# Antibody Fv substitutions at a helical surface of a SirA family protein

The binder covered a mostly helical surface of a SirA family protein from Tistrella, where aromatic and aliphatic side chains lay among charged ones, next to a cysteine–proline loop. All structures and outcomes were computed rather than measured, with effects on binding inferred from models of each complex.

Target sequence: MQAGTTGAGEPQSPGNFQAPGNPQAPANPQAPGNPDGPVALVVDAEGLVCPWPVLKARKALNTLAAGAVIEVIATDPASYIDIPAFCDTGGHVLLDQRRDGPRFVYRVRKGAGD

Starting Fv: VH: QVQLQESGPGLVKPSETLSLTCTVSGFSISGNSWHWVRQAPGKGLEWLGVIAHGFFDYYNTPFTSRLTISVDTSKNQFSLKLSSVTAADTAVYYCARLSYFAFDHWGQGTLVTVSS VL: EIVLTQSPDFQSVTPKEKVTITCRASQSVIEFLHWYQQKPDQSPKLLIKHASTLESGIPSRFSGSGSGTDFTLTINSLEAEDAATYYCQQQFSRPATFGQGTKLEIK

In silico complex, binder last:
Amino acid sequence: MQAGTTGAGEPQSPGNFQAPGNPQAPANPQAPGNPDGPVALVVDAEGLVCPWPVLKARKALNTLAAGAVIEVIATDPASYIDIPAFCDTGGHVLLDQRRDGPRFVYRVRKGAGD
Amino acid sequence: QVQLQESGPGLVKPSETLSLTCTVSGFSISGNSWHWVRQAPGKGLEWLGVIAHGFFDYYNTPFTSRLTISVDTSKNQFSLKLSSVTAADTAVYYCARLSYFAFDHWGQGTLVTVSS
Amino acid sequence: EIVLTQSPDFQSVTPKEKVTITCRASQSVIEFLHWYQQKPDQSPKLLIKHASTLESGIPSRFSGSGSGTDFTLTINSLEAEDAATYYCQQQFSRPATFGQGTKLEIK
Repeated sequence: MQAGTTGAGEPQSPGNFQAPGNPQAPANPQAPGNPDGPVALVVDAEGLVCPWPVLKARKALNTLAAGAVIEVIATDPASYIDIPAFCDTGGHVLLDQRRDGPRFVYRVRKGAGD
Repeated sequence: QVQLQESGPGLVKPSETLSLTCTVSGFSISGNSWHWVRQAPGKGLEWLGVIAHGFFDYYNTPFTSRLTISVDTSKNQFSLKLSSVTAADTAVYYCARLSYFAFDHWGQGTLVTVSS
Repeated sequence: EIVLTQSPDFQSVTPKEKVTITCRASQSVIEFLHWYQQKPDQSPKLLIKHASTLESGIPSRFSGSGSGTDFTLTINSLEAEDAATYYCQQQFSRPATFGQGTKLEIK
């Protein structure tokens, strides 16, 4: 619920559990990431031409943990081809890809990262 | 399995239009960029242009007045038309797919000779 | 337009030899420099993408290095079937451009 209760976050999990090794299956298999859910970072690539929207997206993902979601905003139509190809090559999940007037908007979830 | 295959006439008369088609199989033509590259006999590779259907096209500067690249999505094909050809347009013509800035798939190439 | 200059234009080589081919770009392409092999009467085949990533199915004797403007393709122990023309290519900036090619011949 997005009612504006500030400071009422979930208690910090005591679960720095030290269990090694098994990356869990997603806790909910139908939710690889909600395209409309929270993002860790918004990447502004407006006015930038190929390859810069991809490069900014890559830089942003390199600062984040696996499973984090970024939003990329671009205006170069080449990004509509390049961002999906970047995700495939890098093992990331393209959660959403749409046009919004003169803008192209992408939501990308960082893969497990090998 | 992505495969590309060029087709069209191998002989074109000067001043006429060279017309080639690339048939794509194993992948949808929508959502990718598709390129034409040529190679004159004994010469290097020359990029002609690109189409990304519904998004953009771009032609190399020497060809902007003579080249048209188009897509037929119902046939999963893209095509090249080069008007006003001369002997200098004799070349092997390749279609290719670009993925993350590299040409990862190429057609077999088709030789087009421009001769009277 | 980004000009790619390869060296050498031609090299006659002996099997098992180490071969080095260079590509210099007129301006930085970061790592977006790719290498292709073309045998007579065949289409180009992608060998190395993004300066140093070996394409699937390509023998490990091929390797690539470099970034920015200076790139190298290395064949560590030449096989007879490696006789071909090699091209570097970029599409960091349109138009896409290729180097002039390096022809390797077997002695």

Binder residues carry the prefix H: (heavy chain) or L: (light chain), and target residues have no prefix. Numbering is sequential along each chain and follows no antibody scheme.

In the starting model, CDR-H2 lay against Pro77, Ala78, Tyr80, Ile81 and Phe104, while CDR-H3 covered Cys50, Pro51, Val54 and the helical face from Asp82 to Thr89. The light chain contacted Pro51, Trp52 and Leu55, and L:Glu31 formed a salt bridge with Arg58. Each variant was made from, and compared with, the best design so far, termed the working design.

## Light-chain and heavy-chain loops

L:Ile30→Phe in CDR-L1 left predicted binding essentially unchanged and was not retained. Both side chains rested on Trp52, although the pose shifted and H:Ala52 lost its contact with Ile81. An aromatic ring apparently offered no net advantage beside the tryptophan.

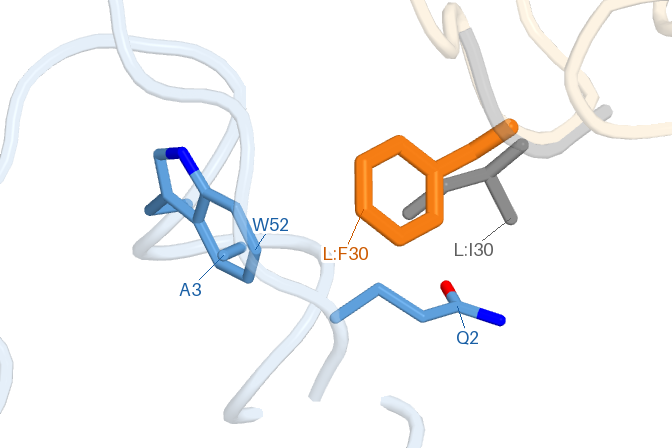
L:Ile30→Phe near Gln2, Ala3 and Trp52, with the old binder laid onto the new pose; old side chains are gray, new ones orange and target residues blue. In every panel, a dashed line is a polar contact in that particular model; the text follows the consensus of the predictions, so the two can differ.

H:Tyr100→His in CDR-H3 was computed to be highly unfavorable. Tyrosine had packed against Val54, Ala85, Phe86 and Thr89, whereas the variant could not be placed reliably. The smaller, more polar imidazole was probably a poor match for this largely nonpolar patch.

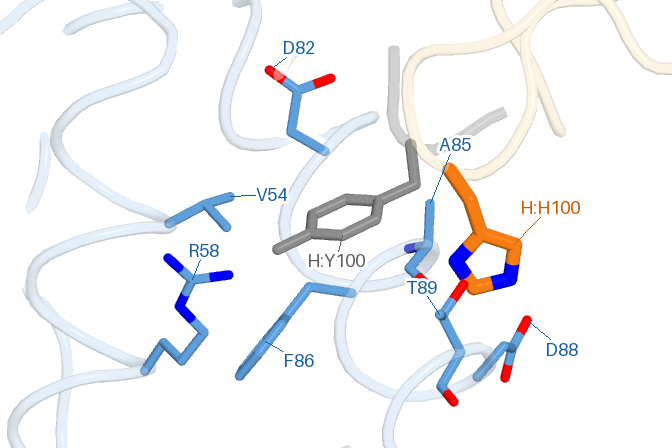
H:Tyr100→His, laid onto the earlier pose, among target residues including Val54, Ala85, Phe86 and Thr89.

With H:Gly54→Asp in CDR-H2, predicted binding was greatly improved, and the variant became the working design. Glycine had only grazed Arg99, and aspartate made no consistent target contact. The pose shifted, however, bringing H:His53 against Tyr80 and Ile81, and H:Phe55 against Pro77. The benefit may therefore have been indirect, arising from how the loop was positioned.

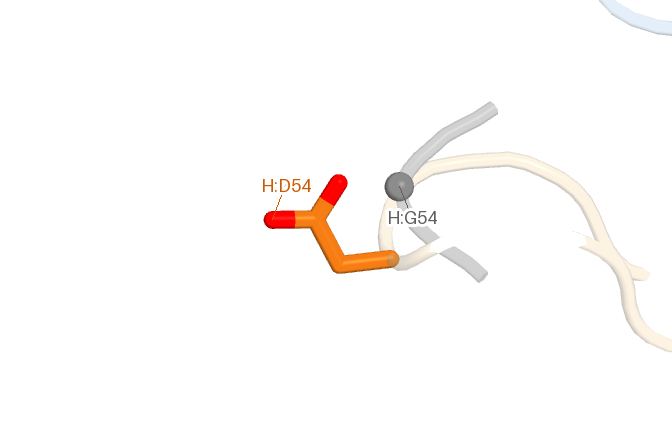
H:Gly54→Asp, with the old binder laid onto the new pose and no target residue near enough to draw.

L:Ser93→Asn in CDR-L3 was computed to be neutral and was set aside. Serine had no stable partner, and asparagine, in a shifted pose, only brushed Cys50 and Pro51, probably too lightly to matter.

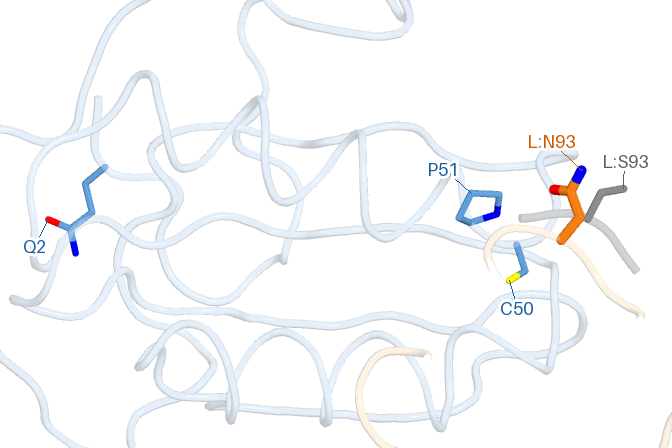
L:Ser93→Asn beside Gln2, Cys50 and Pro51.

## CDR-H2 and the surface around Pro77

H:Phe55→Ile improved predicted binding and was carried forward. Phenylalanine had contacted Pro77, Tyr80, Arg99 and Phe104; isoleucine kept Pro77 and Tyr80 and added Ile81. As the pose moved, H:His53 lost its packing against Tyr80 and Ile81, and L:Arg94 lost a salt bridge with Asp76. A compact, branched side chain may have fitted the helical surface well enough to outweigh these losses.

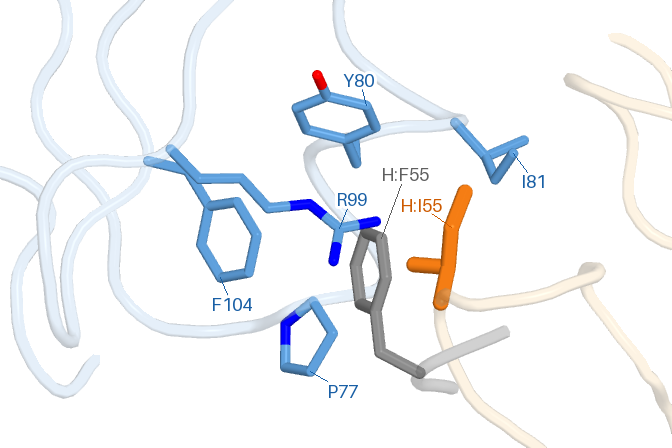
H:Phe55→Ile with Pro77, Tyr80, Ile81, Arg99 and Phe104.

At the adjacent position, H:Phe56→Val sharply reduced predicted binding. Valine still contacted Pro77 and Ala78, but the binder shifted, separating H:Ile55 from Ile81 and H:Tyr100 from Ala85. The bulk of the phenyl ring may have supported an orientation that suited both loops.

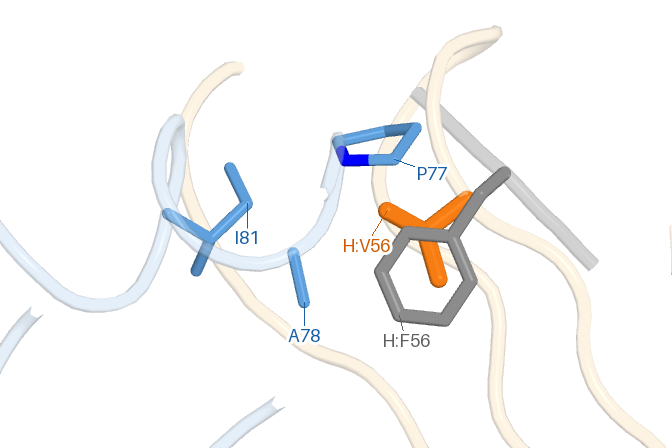
H:Phe56→Val next to Pro77, Ala78 and Ile81.

## CDR-H3 and neighboring CDR-H1

H:Tyr100→Asp was strongly unfavorable in the computation. Of the tyrosine's contacts with Val54, Ala85, Phe86 and Thr89, only the last remained. A short, charged side chain presumably could not cover the nonpolar patch and would be costly to bury there.

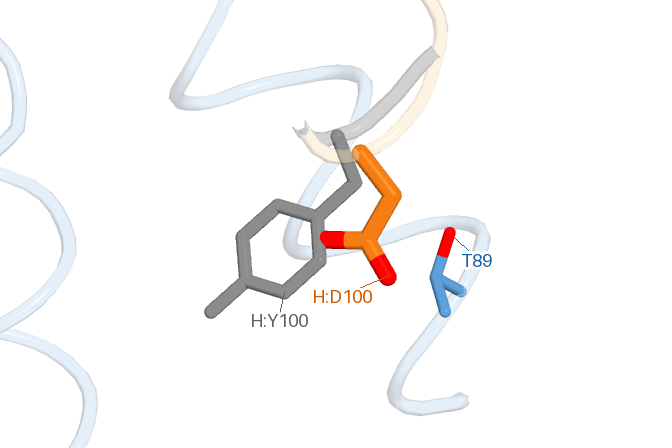
H:Tyr100→Asp beside Thr89, with the old binder laid onto the new pose.

Predicted binding was greatly reduced by H:Phe101→Thr. The phenyl ring had lain against Cys50, Pro51, Val54 and Asp82, linking the target's loop to its helices. The variant gave no dependable pose, but threonine was probably too small to span this site.

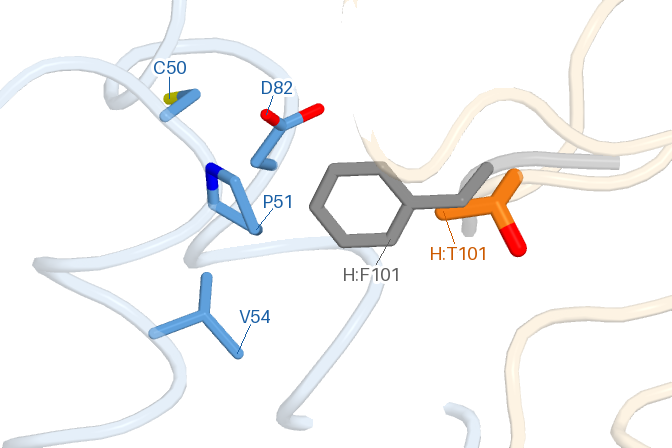
H:Phe101→Thr with Cys50, Pro51, Val54 and Asp82.

H:Phe101→Met was computed to be very unfavorable. Methionine retained only the Pro51 contact, and packing was also lost between L:Ile30 and Trp52 and between L:Phe32 and Pro51. A flexible hydrophobic chain appeared unable to replace a broad, rigid ring.

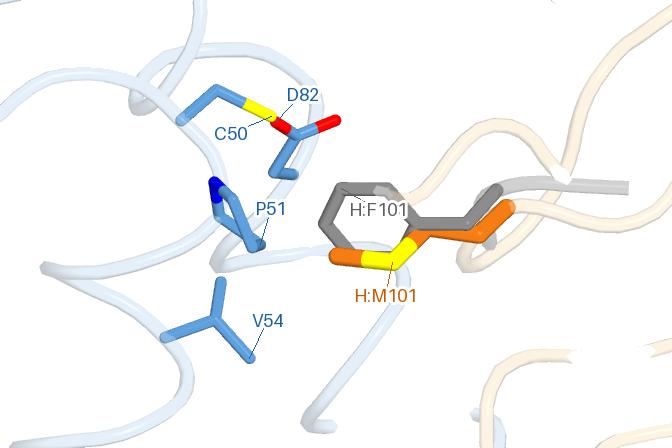
H:Phe101→Met near Cys50, Pro51, Val54 and Asp82.

H:Tyr100→His, now made in the design carrying H:Gly54→Asp/H:Phe55→Ile, markedly reduced predicted binding. Here histidine packed against Ala85 and Thr89 and hydrogen-bonded to Thr89, but lacked the tyrosine's contacts with Val54 and Phe86. Elsewhere, H:Phe101 lost Cys50 and L:Arg94 regained its salt bridge with Asp76. The added polar interactions apparently did not compensate for the missing nonpolar packing.

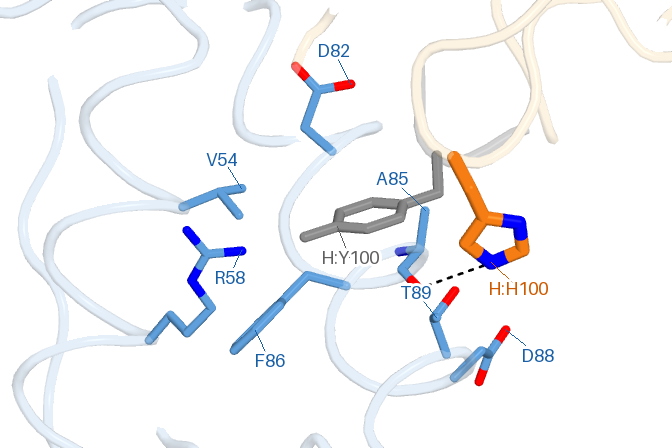
H:Tyr100→His among Val54, Arg58, Asp82, Ala85, Phe86, Asp88 and Thr89.

In CDR-H1, H:Ser33→Ala made little difference to predicted binding and was not kept. Either residue only skimmed Ile81, suggesting that the hydroxyl contributed little. The contacts of L:Ile30 with Trp52 and of L:Phe32 with Pro51 disappeared without evident cost.

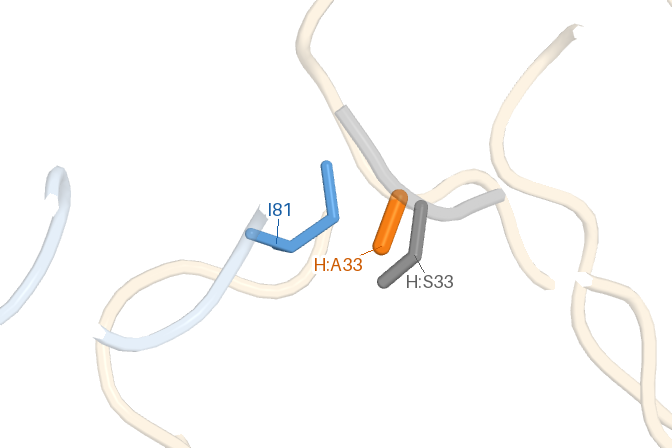
H:Ser33→Ala beside Ile81.

For H:Phe101→His, the computed effect was severely unfavorable. No reliable pose emerged to compare with the phenylalanine's packing against Cys50, Pro51, Val54 and Asp82. A flat ring seemed insufficient if it was smaller and more polar.

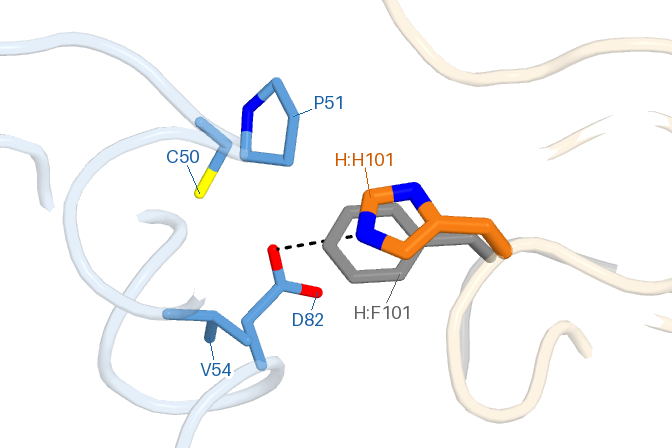
H:Phe101→His alongside Cys50, Pro51, Val54 and Asp82.

## Heavy-chain contacts from Pro77 to Thr89

Predicted binding was about the same after H:Ile55→Val in CDR-H2, and the working design kept isoleucine. Valine, shorter by one carbon, held Pro77 and Tyr80 but no longer reached Ile81. This suggested that the Ile81 contact was dispensable and did not alone explain the earlier gain from isoleucine.

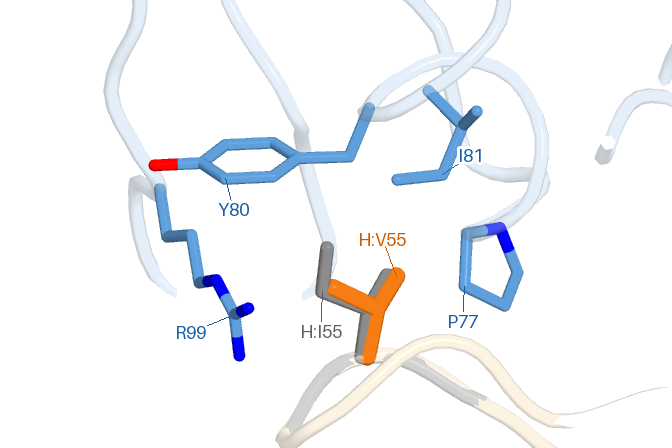
H:Ile55→Val near Pro77, Tyr80, Ile81 and Arg99, with the old binder laid onto the new pose.

H:Phe101→Leu in CDR-H3 caused a large reduction in predicted binding. The pose changed, and leucine lost Val54 and made only glancing contact with Cys50, Pro51 and Asp82. Together with threonine, methionine and histidine, it pointed to a site that needed size, flatness and nonpolar character at once.

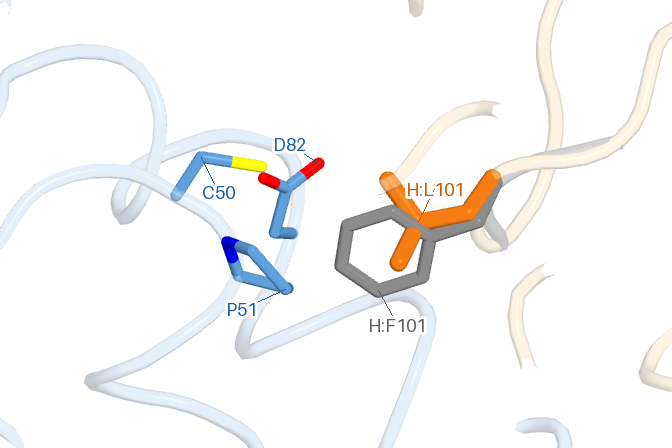
H:Phe101→Leu near Cys50, Pro51 and Asp82, with the old binder laid onto the new pose.

H:Phe56→Met in CDR-H2 was computed to be unfavorable. Methionine contacted Pro77 and Ala78 just as phenylalanine had, so the contacts did not explain the result. The penalty was milder than with valine, consistent with a preference for a large side chain.

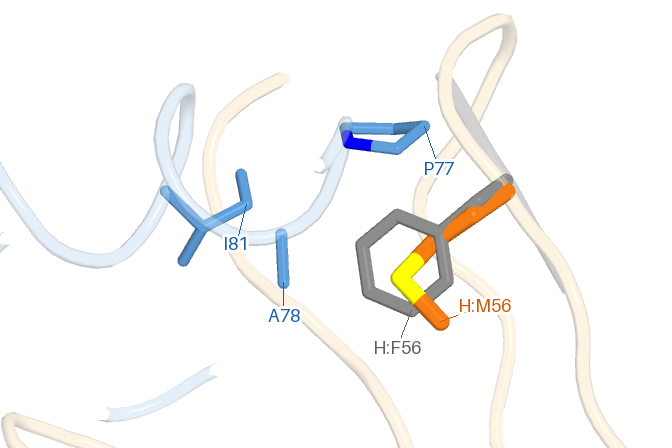
H:Phe56→Met beside Pro77, Ala78 and Ile81.

In the same loop, H:Asp54→Trp reduced predicted binding. In the working design, aspartate by then had a backbone hydrogen bond with Arg99. The variant shifted and lacked this bond, and its indole only grazed Phe17. The bulky ring may have displaced the loop without finding useful packing.

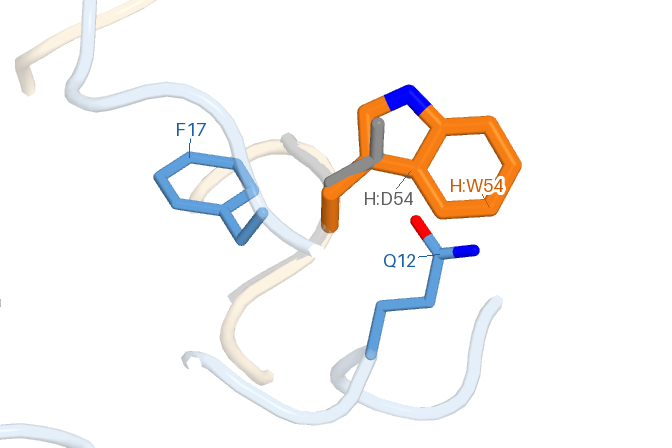
H:Asp54→Trp near Gln12 and Phe17, with the old binder laid onto the new pose.

H:Ser99→Tyr in CDR-H3 was computed to be favorable and entered the working design. Serine had made no lasting target contact, whereas tyrosine packed against Ala85 and hydrogen-bonded to Asp88. Its longer reach probably extended the interface along the helix, pairing a nonpolar ring with the alanine and a hydroxyl with the aspartate.

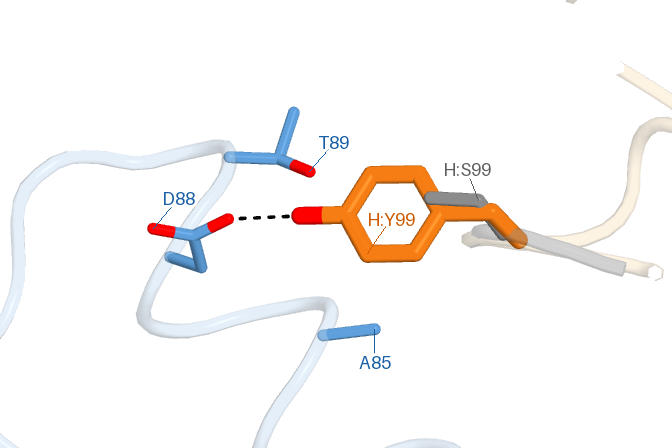
H:Ser99→Tyr with Ala85, Asp88 and Thr89.

## The interface as a whole

The best design of the series carried H:Gly54→Asp/H:Phe55→Ile/H:Ser99→Tyr and an unaltered light chain. Its predicted binding was greatly improved over the start, and its interface was modelled with confidence.

Final Fv: VH: QVQLQESGPGLVKPSETLSLTCTVSGFSISGNSWHWVRQAPGKGLEWLGVIAHDIFDYYNTPFTSRLTISVDTSKNQFSLKLSSVTAADTAVYYCARLYYFAFDHWGQGTLVTVSS VL: EIVLTQSPDFQSVTPKEKVTITCRASQSVIEFLHWYQQKPDQSPKLLIKHASTLESGIPSRFSGSGSGTDFTLTINSLEAEDAATYYCQQQFSRPATFGQGTKLEIK

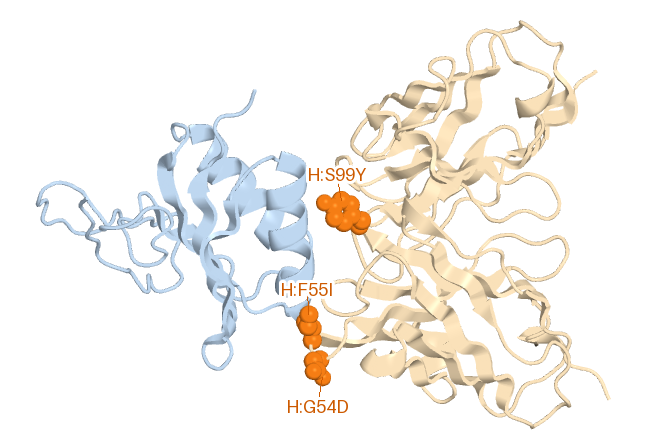
The final complex, with the target pale blue, the binder pale orange and side chains that differ from the start as orange spheres.

The predictions favored large aromatic side chains at the core of the interface: H:Tyr100 over Val54, Ala85, Phe86 and Thr89; H:Phe101 against Pro51, Val54 and Asp82; and H:Phe56 on Pro77 and Ala78. Around this core, they favored isoleucine or valine at H:55, and tyrosine at H:99 to reach Ala85 and Asp88. At H:54, aspartate was preferred to glycine or tryptophan, possibly for its effect on the loop.

The light chain supplied hydrophobic contacts with Pro51, Trp52 and Leu55 and an acidic partner for Arg58, and neither substitution tried in it changed predicted binding appreciably. The changes most clearly to be avoided were smaller or more polar residues at H:56, H:100 and H:101, where every replacement tested reduced predicted binding, even those that stayed hydrophobic or added a hydrogen bond.